# Recognizing the sheet face of ribosomal protein bS6

An exposed β-sheet poses a chemical problem: its nonpolar side chains lie among charged ones, and a partner must cover the former while compensating for the water it strips from the latter. Here that surface belongs to small ribosomal subunit protein bS6 from an unclassified member of candidate division Zixibacteria, and the partner is an 88-residue helical minibinder. Every structure and binding outcome below is computed, and none is measured.

Target sequence: MEQKEVIGGEKLRIYETIFVLDPSLDEHAIQKEIEKVEQLIINHQGRIIKNEKWGMKKFAYPIKKKLQGYYTLVYFEGAGNIPTELERSYELNESCLRYLTVVSEEKGKQPEGEENKEVVKTNASPSE

Starting binder: SRRRRMGKRFLRAMERVEGLEMSREQRLDLHEIAAAALAKGQLDKPDVVLAPIRAVFGDRLDPELERRLEAAVRRFIEENLDEIRANQ

Folding the sequences together gives this model.
């Protein structure tokens, strides 16, 4: 039972997007920002697979006046234009300190709620 | 943006370093370090790039892994030098 999904002639891929919000935001504002990210994905015909709220975490090094931020990781499936639209949105968002969107290396995902785990699958080469 | 693309290219190069395991947070850190260095006109300076990278991994780098990481950073810069300088 092989699942191959192609919509509109474009390949669907699983992506991971991680974004870090300003620590001065309260819980309500953080939730609103997360919902904006999810809605952007949905508006571009993407599908949310999983949302992992990592919470407030200290940075490994100083980032312009900030020592910590609120981390969220979202897994989604969609066409390749979604990462571009996400990054454009993040760049315009002054509450978003850092972000990265990449193709997910594995369907199994990293363990949830990790804060001190360094488990990274290094061979995600599905092109055979 | 050109800076974000270079950051992703840098991250992919670091992912190929043998024995270097990275959390998703550390991957975000490496991407941002390279993108920021390019924005400041400093990505072609290995020491500027390596200092924050060493902070990302801290004491987890044994000497051999640290040497491989430094070599990978220098190789990345050498292999991409023309494009780095064109975008700085």
């Amino acid at each position: 039972m092989e699942q191959k999904e192609v919509i509109g002639g474009e390949k669907l891929r699983i992506y991971e997007t991680i974004f870090v919000l300003d620590p001065s935001l309260d819980e309500h504002a953080i939730q609103k920002e997360i919902e904006k990210v999810e809605q952007l994905i949905i508006n571009h015909q993407g599908r949310i697979i999983k949302n992992e709220k990592w919470g407030m975490k200290k940075f490994a090094y100083p980032i312009k006046k900030k020592l910590q931020g609120y981390y969220t990781l979202v897994y989604f499936e969609g066409a390749g234009n979604i990462p571009t639209e996400l990054e454009r949105s993040y760049e315009l968002n002054e509450s978003c300190l850092r972000y990265l969107t990449v193709v997910s290396e594995e369907k199994g995902k990293q363990p949830e709620g990790e804060e001190n785990k360094e488990v990274v699958k290094t061979n995600a080469s599905p092109s055979e | 943006s050109r800076r974000r693309r270079m950051g992703k290219r840098f991250l992919r190069a670091m992912e190929r370093v043998e024995g270097l395991e990275m959390s998703r947070e550390q991957r975000l850190d490496l991407h941002e370090i390279a993108a920021a260095a390019l924005a400041k006109g400093q990505l072609d300076k290995p020491d500027v790039v390596l200092a924050p990278i060493r902070a990302v991994f801290g004491d987890r780098l044994d000497p051999e892994l640290e040497r491989r990481l430094e070599a990978a950073v220098r190789r990345f810069i050498e292999e991409n030098l023309d494009e780095i300088r064109a975008n700085q």

At the outset, the binder's second helix crosses the sheet, with L28 against target I18, R98, Y99 and L100. Its first helix reaches target E87 and the backbone of Y99 and T101, and its third touches target Y61 in a loop. Each variant is compared with the template, the best design so far, and its mutations are kept only if it improves on it.

## Variant 1

E15->D/R24->E/E25->P/Q26->L is predicted to be detrimental, and no reliable complex emerges. In the template, binder R24 pairs with target E16, and binder E25 with target K57. Glutamate at 24 would face a like charge, while proline at 25 removes a charge and may strain the helix, but the four effects cannot be separated.

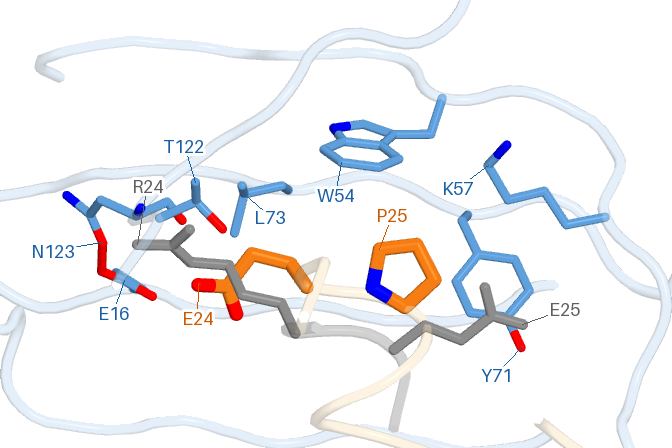
R24->E/E25->P near target E16, W54, K57 and Y71, with old side chains gray, new ones orange and target residues blue. These views use one predicted model apiece and draw its polar contacts as dashes; the text follows the consensus of the predictions, so the two can differ.

## Variant 2

R2->E/M22->L gives parity in predicted affinity. Neither position, one in the first helix and one in a loop, holds a steady target contact before or after, which probably explains the indifference.

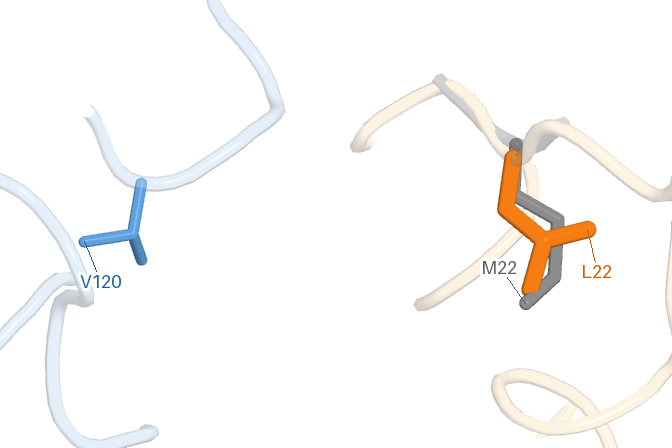
M22->L with target V120.

## Variant 3

With K8->R, predicted binding rises, and the variant becomes the template. Arginine keeps the salt bridge to target E87 and the hydrogen bond to the T101 backbone, while giving up lysine's packing on L100. Its broad guanidinium group may serve both polar partners better, though the contacts alone do not explain the gain.

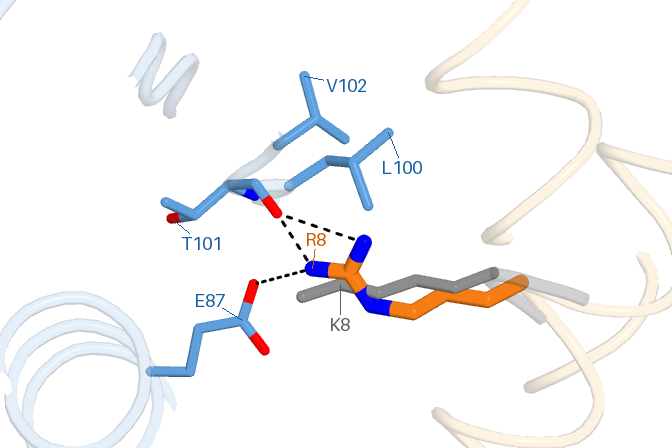
K8->R with target E87, L100, T101 and V102.

## Variant 4

Swap in R4->Y/E25->M and the binder is predicted to be weaker. Both mutations trade salt bridges for packing. Binder Y4 lies against target E87, Y99 and L100 and hydrogen-bonds to the T101 backbone, but cannot pair with E87 as arginine does. Binder M25 covers target W54, K57 and Y71 without balancing the lysine's charge. The pose also shifts, and neither mutation can be singled out.

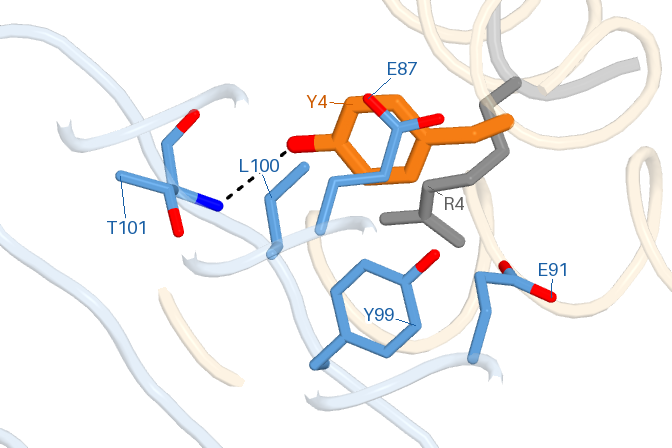
R4->Y with target E87, E91, Y99, L100 and T101.

## Variant 5

Between the template and E15->F/A55->H, the predicted better binder is the template, by far. Binder E15 rests on target P126 and binder A55 grazes target A60, yet neither replacement finds a steady partner. The binder moves, and its D29 and I33 leave target Y61, a disturbance that may matter more than the local losses.

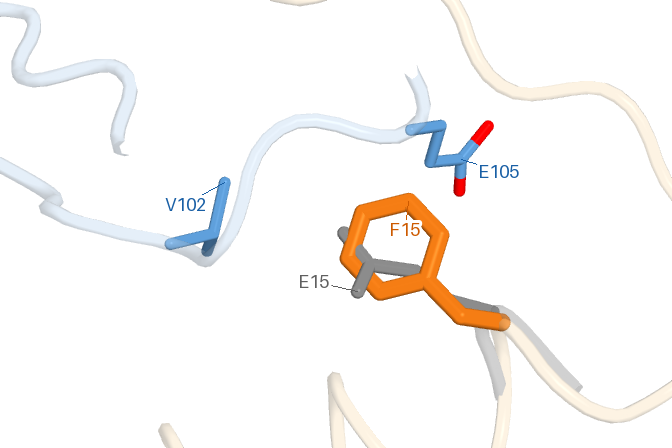
E15->F with target V102 and E105, the old binder laid onto the new pose.

## Variant 6

R8->F/E15->M is computed to be strongly detrimental. Binder F8 only brushes target V102, having no polar group for E87 or the T101 backbone, and binder M15 loses target P126. The missing polar bonds are a plausible cause, although position 8 does not change alone.

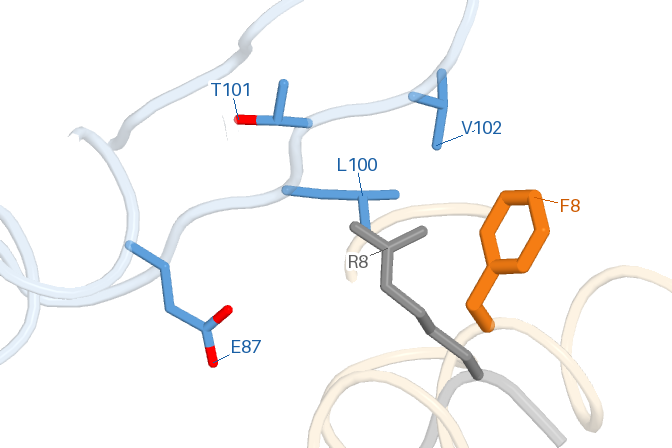
R8->F with target E87, L100, T101 and V102.

## Variant 7

R4->I/R24->N/L28->E/A55->L brings a large loss in predicted affinity, with no dependable pose. The mutations remove the arginines paired with target E87 and E16, and put a carboxylate where leucine meets target I18 and Y99. Burying that charge is probably costly, but it is only one suspect.

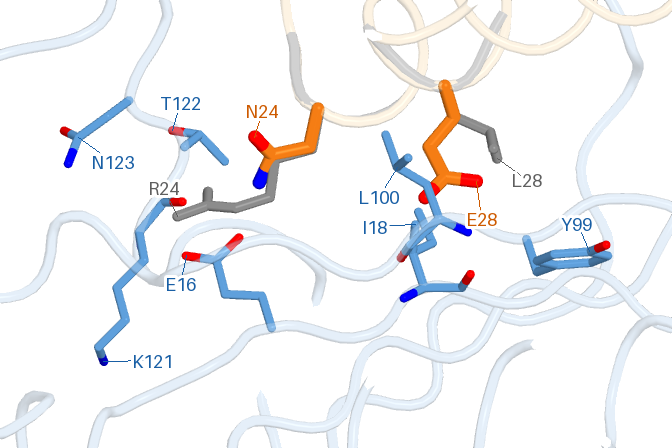
R24->N/L28->E with target E16, I18, Y99 and L100, the variant laid onto the earlier design's pose.

## Variant 8

Given P52->K, modelled binding drops. Proline in the binder's third helix packs against target Y61, whereas lysine makes no lasting contact. The pose shifts, and binder D29 also leaves Y61. A compact ring apparently suits this tyrosine better than a flexible, charged chain.

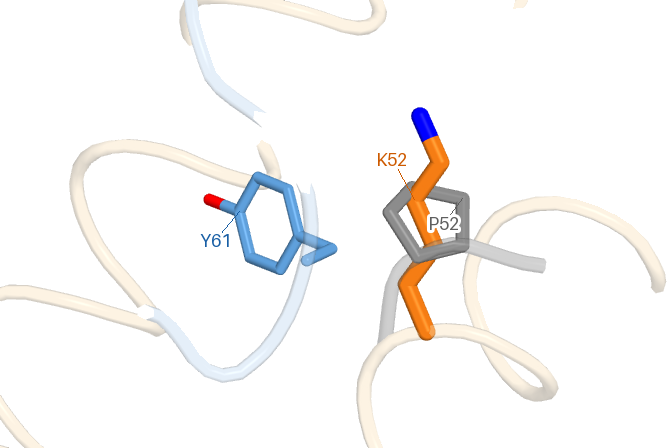
P52->K with target Y61.

## Variant 9

E25->L leaves a much weaker binder in the prediction. Leucine packs on target W54, K57 and Y71 but forfeits the salt bridge to K57. The binder shifts, and its D29 replaces E32 as the partner of target R98. The single mutation is responsible, though the contacts cannot distinguish lost charge from an awkward shape.

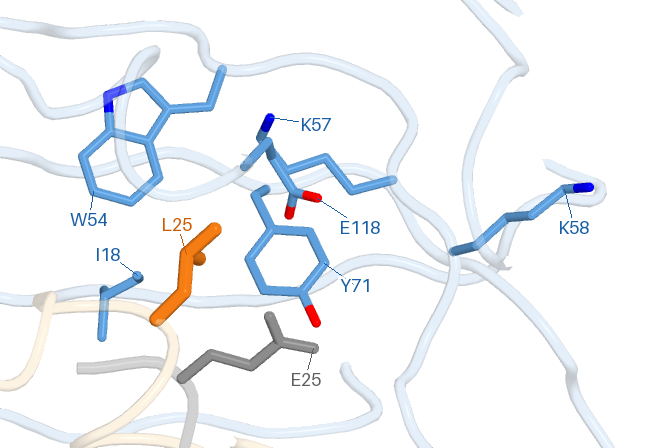
E25->L with target I18, W54, K57 and Y71.

## Variant 10

Set against E15->K/L28->W, the template is expected to bind far better, and the variant cannot be placed with confidence. Binder L28 sits centrally, on target I18, R98 and Y99, where an indole may be too bulky. The charge reversal at 15 could also contribute.

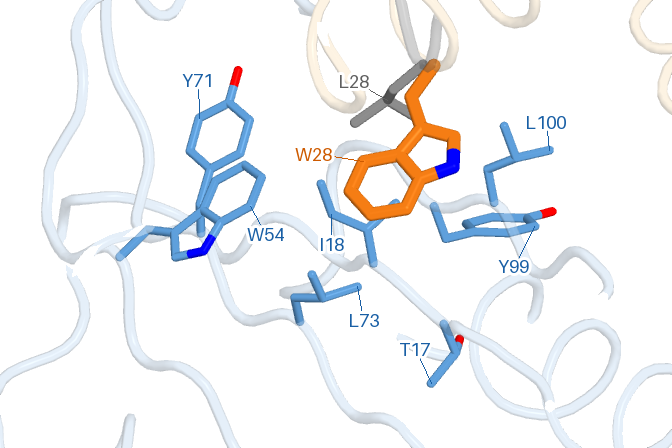
L28->W with target I18, W54, Y71, Y99 and L100, the variant laid onto the earlier design's pose.

## Variant 11

E15->K/L28->V is also predicted to be highly detrimental, again without a reliable pose. Valine may fall short of the surface that leucine reaches. A narrow size preference would explain both this variant and the preceding one, but so would their shared K15.

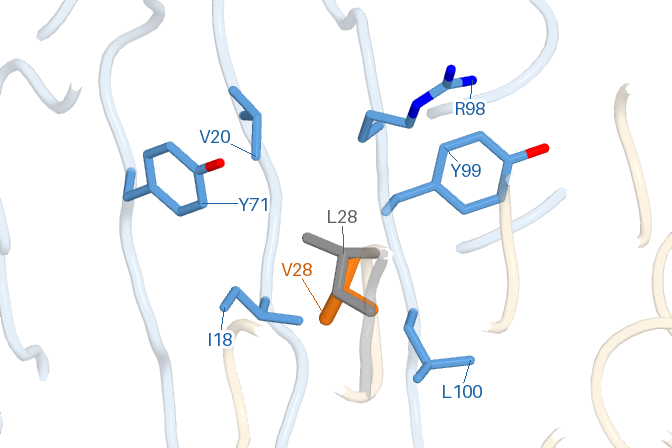
L28->V with target I18, V20, R98 and Y99, the variant laid onto the earlier design's pose.

## Variant 12

R24->K/E25->D/R27->K/P52->M produces a steep loss in predicted affinity. Binder K24 still pairs with target E16 and adds E106, D25 still pairs with target K57, K27 skims target L100, and M52 stays on target Y61. Elsewhere, the salt bridges from binder R3 to target E91 and from binder E32 to target R98 disappear, though binder D29 takes up R98. The mutated residues' own contacts do not explain so large a loss.

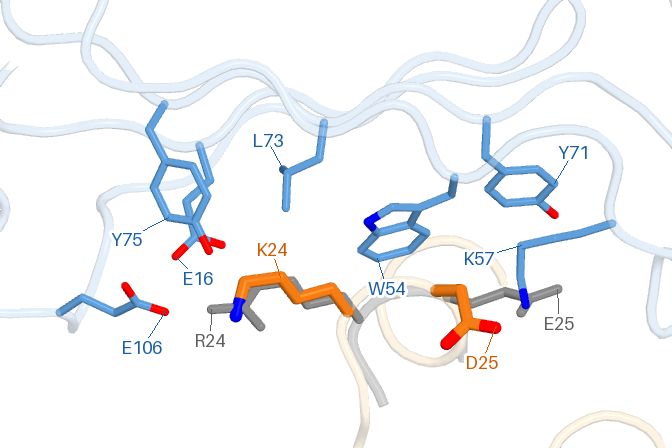
R24->K/E25->D with target E16, W54, K57, Y71 and E106.

## Variant 13

Under R8->K/I33->V, computed binding falls sharply. Lysine keeps the bond to the target T101 backbone but loses E87, and the shorter valine no longer reaches target Y61. As the pose shifts, binder R3 and R4 lose their salt bridges too. The reversal at 8 agrees with variant 3, but valine may add to the cost.

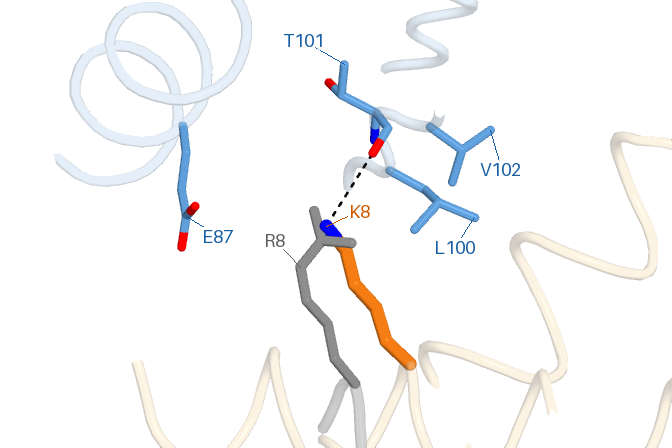
R8->K with target E87, L100, T101 and V102.

## Variant 14

Introduce R27->K/H31->F/E32->S/A35->R and the binder is predicted to be stronger, so this becomes the template. Along the second helix, F31 extends histidine's contact with target L100 to Y99. Binder R35, where alanine had no steady partner, pairs with target E91 and both packs on and hydrogen-bonds to Y99. Binder S32 touches target R98 without the former salt bridge, and K27 remains marginal. Fuller coverage of Y99 is a likely benefit, but credit belongs to the set.

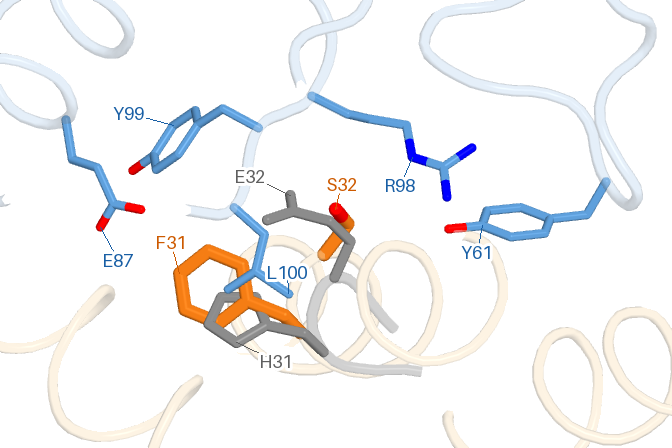
H31->F/E32->S with target Y61, E87, R98, Y99 and L100.

## Variant 15

Between the template and L11->Y, the prediction favors neither, and leucine stays. Both side chains rest on target L100 from the first helix, and the ring gains no further partner.

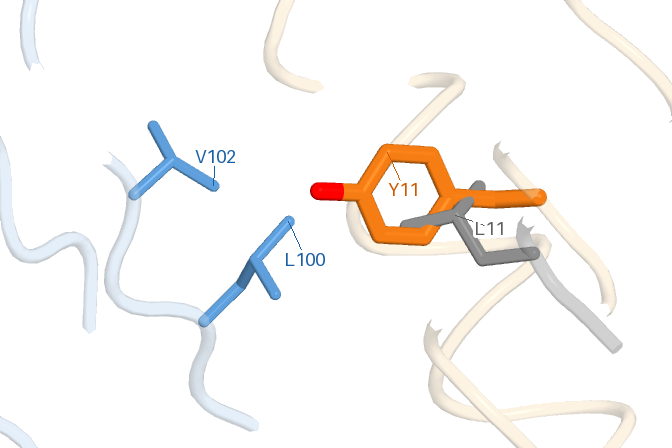
L11->Y with target L100 and V102.

## Variant 16

R8->Y/E25->I is predicted to be beneficial, and both mutations are kept. Tyrosine hydrogen-bonds to target E87 and the T101 backbone while packing on L100. Its hydroxyl may supply what phenylalanine lacks in variant 6. Binder I25 exchanges the salt bridge to target K57 for packing on W54, K57 and Y71. Leucine touches the same residues in variant 9 yet fares badly, so the difference may lie in isoleucine's branching, the accompanying tyrosine or the newer template.

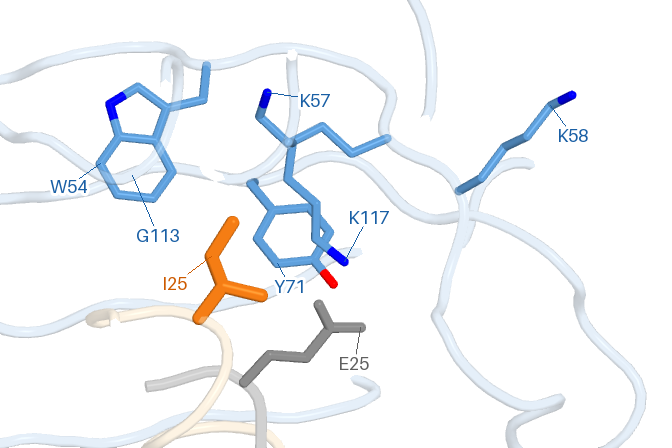
E25->I with target W54, K57, K58 and Y71.

## What the target asks of a binder

The best design is variant 16, with a confidently modelled interface and predicted binding far better than at the start. It carries K8->Y/E25->I/R27->K/H31->F/E32->S/A35->R.

Final binder: SRRRRMGYRFLRAMERVEGLEMSRIQKLDLFSIARAALAKGQLDKPDVVLAPIRAVFGDRLDPELERRLEAAVRRFIEENLDEIRANQ

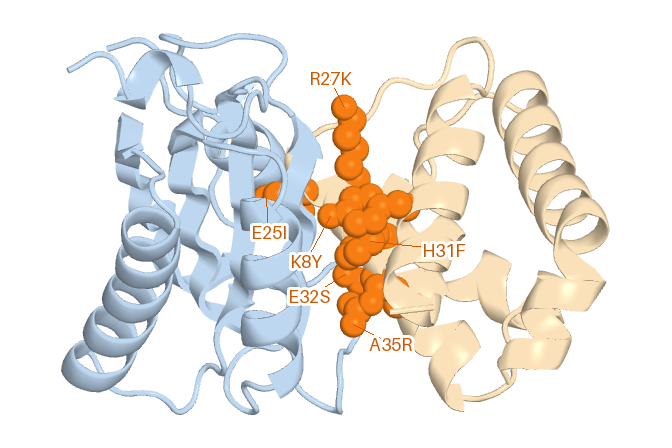
The final complex, with the target pale blue, the binder pale orange and side chains that differ from the start as orange spheres.

The predictions favor a nonpolar center, with binder L28, F31 and L11 covering the patch formed by target I18, Y99 and L100. Around it, binder arginines at 4, 24 and 35 meet target E87, E16 and E91. Position 8 appears to need a long hydrogen-bond donor that reaches both target E87 and the T101 backbone, with arginine preferred to lysine and tyrosine present in the best design. Position 25 takes glutamate or, alongside Y8, isoleucine against target K57 and Y71. Binder I33, P52 and V56 supply nonpolar contact to target Y61.

The models argue against lysine at 52 and against leucine at 25, at least in the template tested. With less certainty, since these mutations come in groups, they discourage resizing or charging L28, shortening I33, placing phenylalanine at 8 and replacing R4, R24 or E15. Even mutations that preserve charge and contacts can accompany a large predicted loss.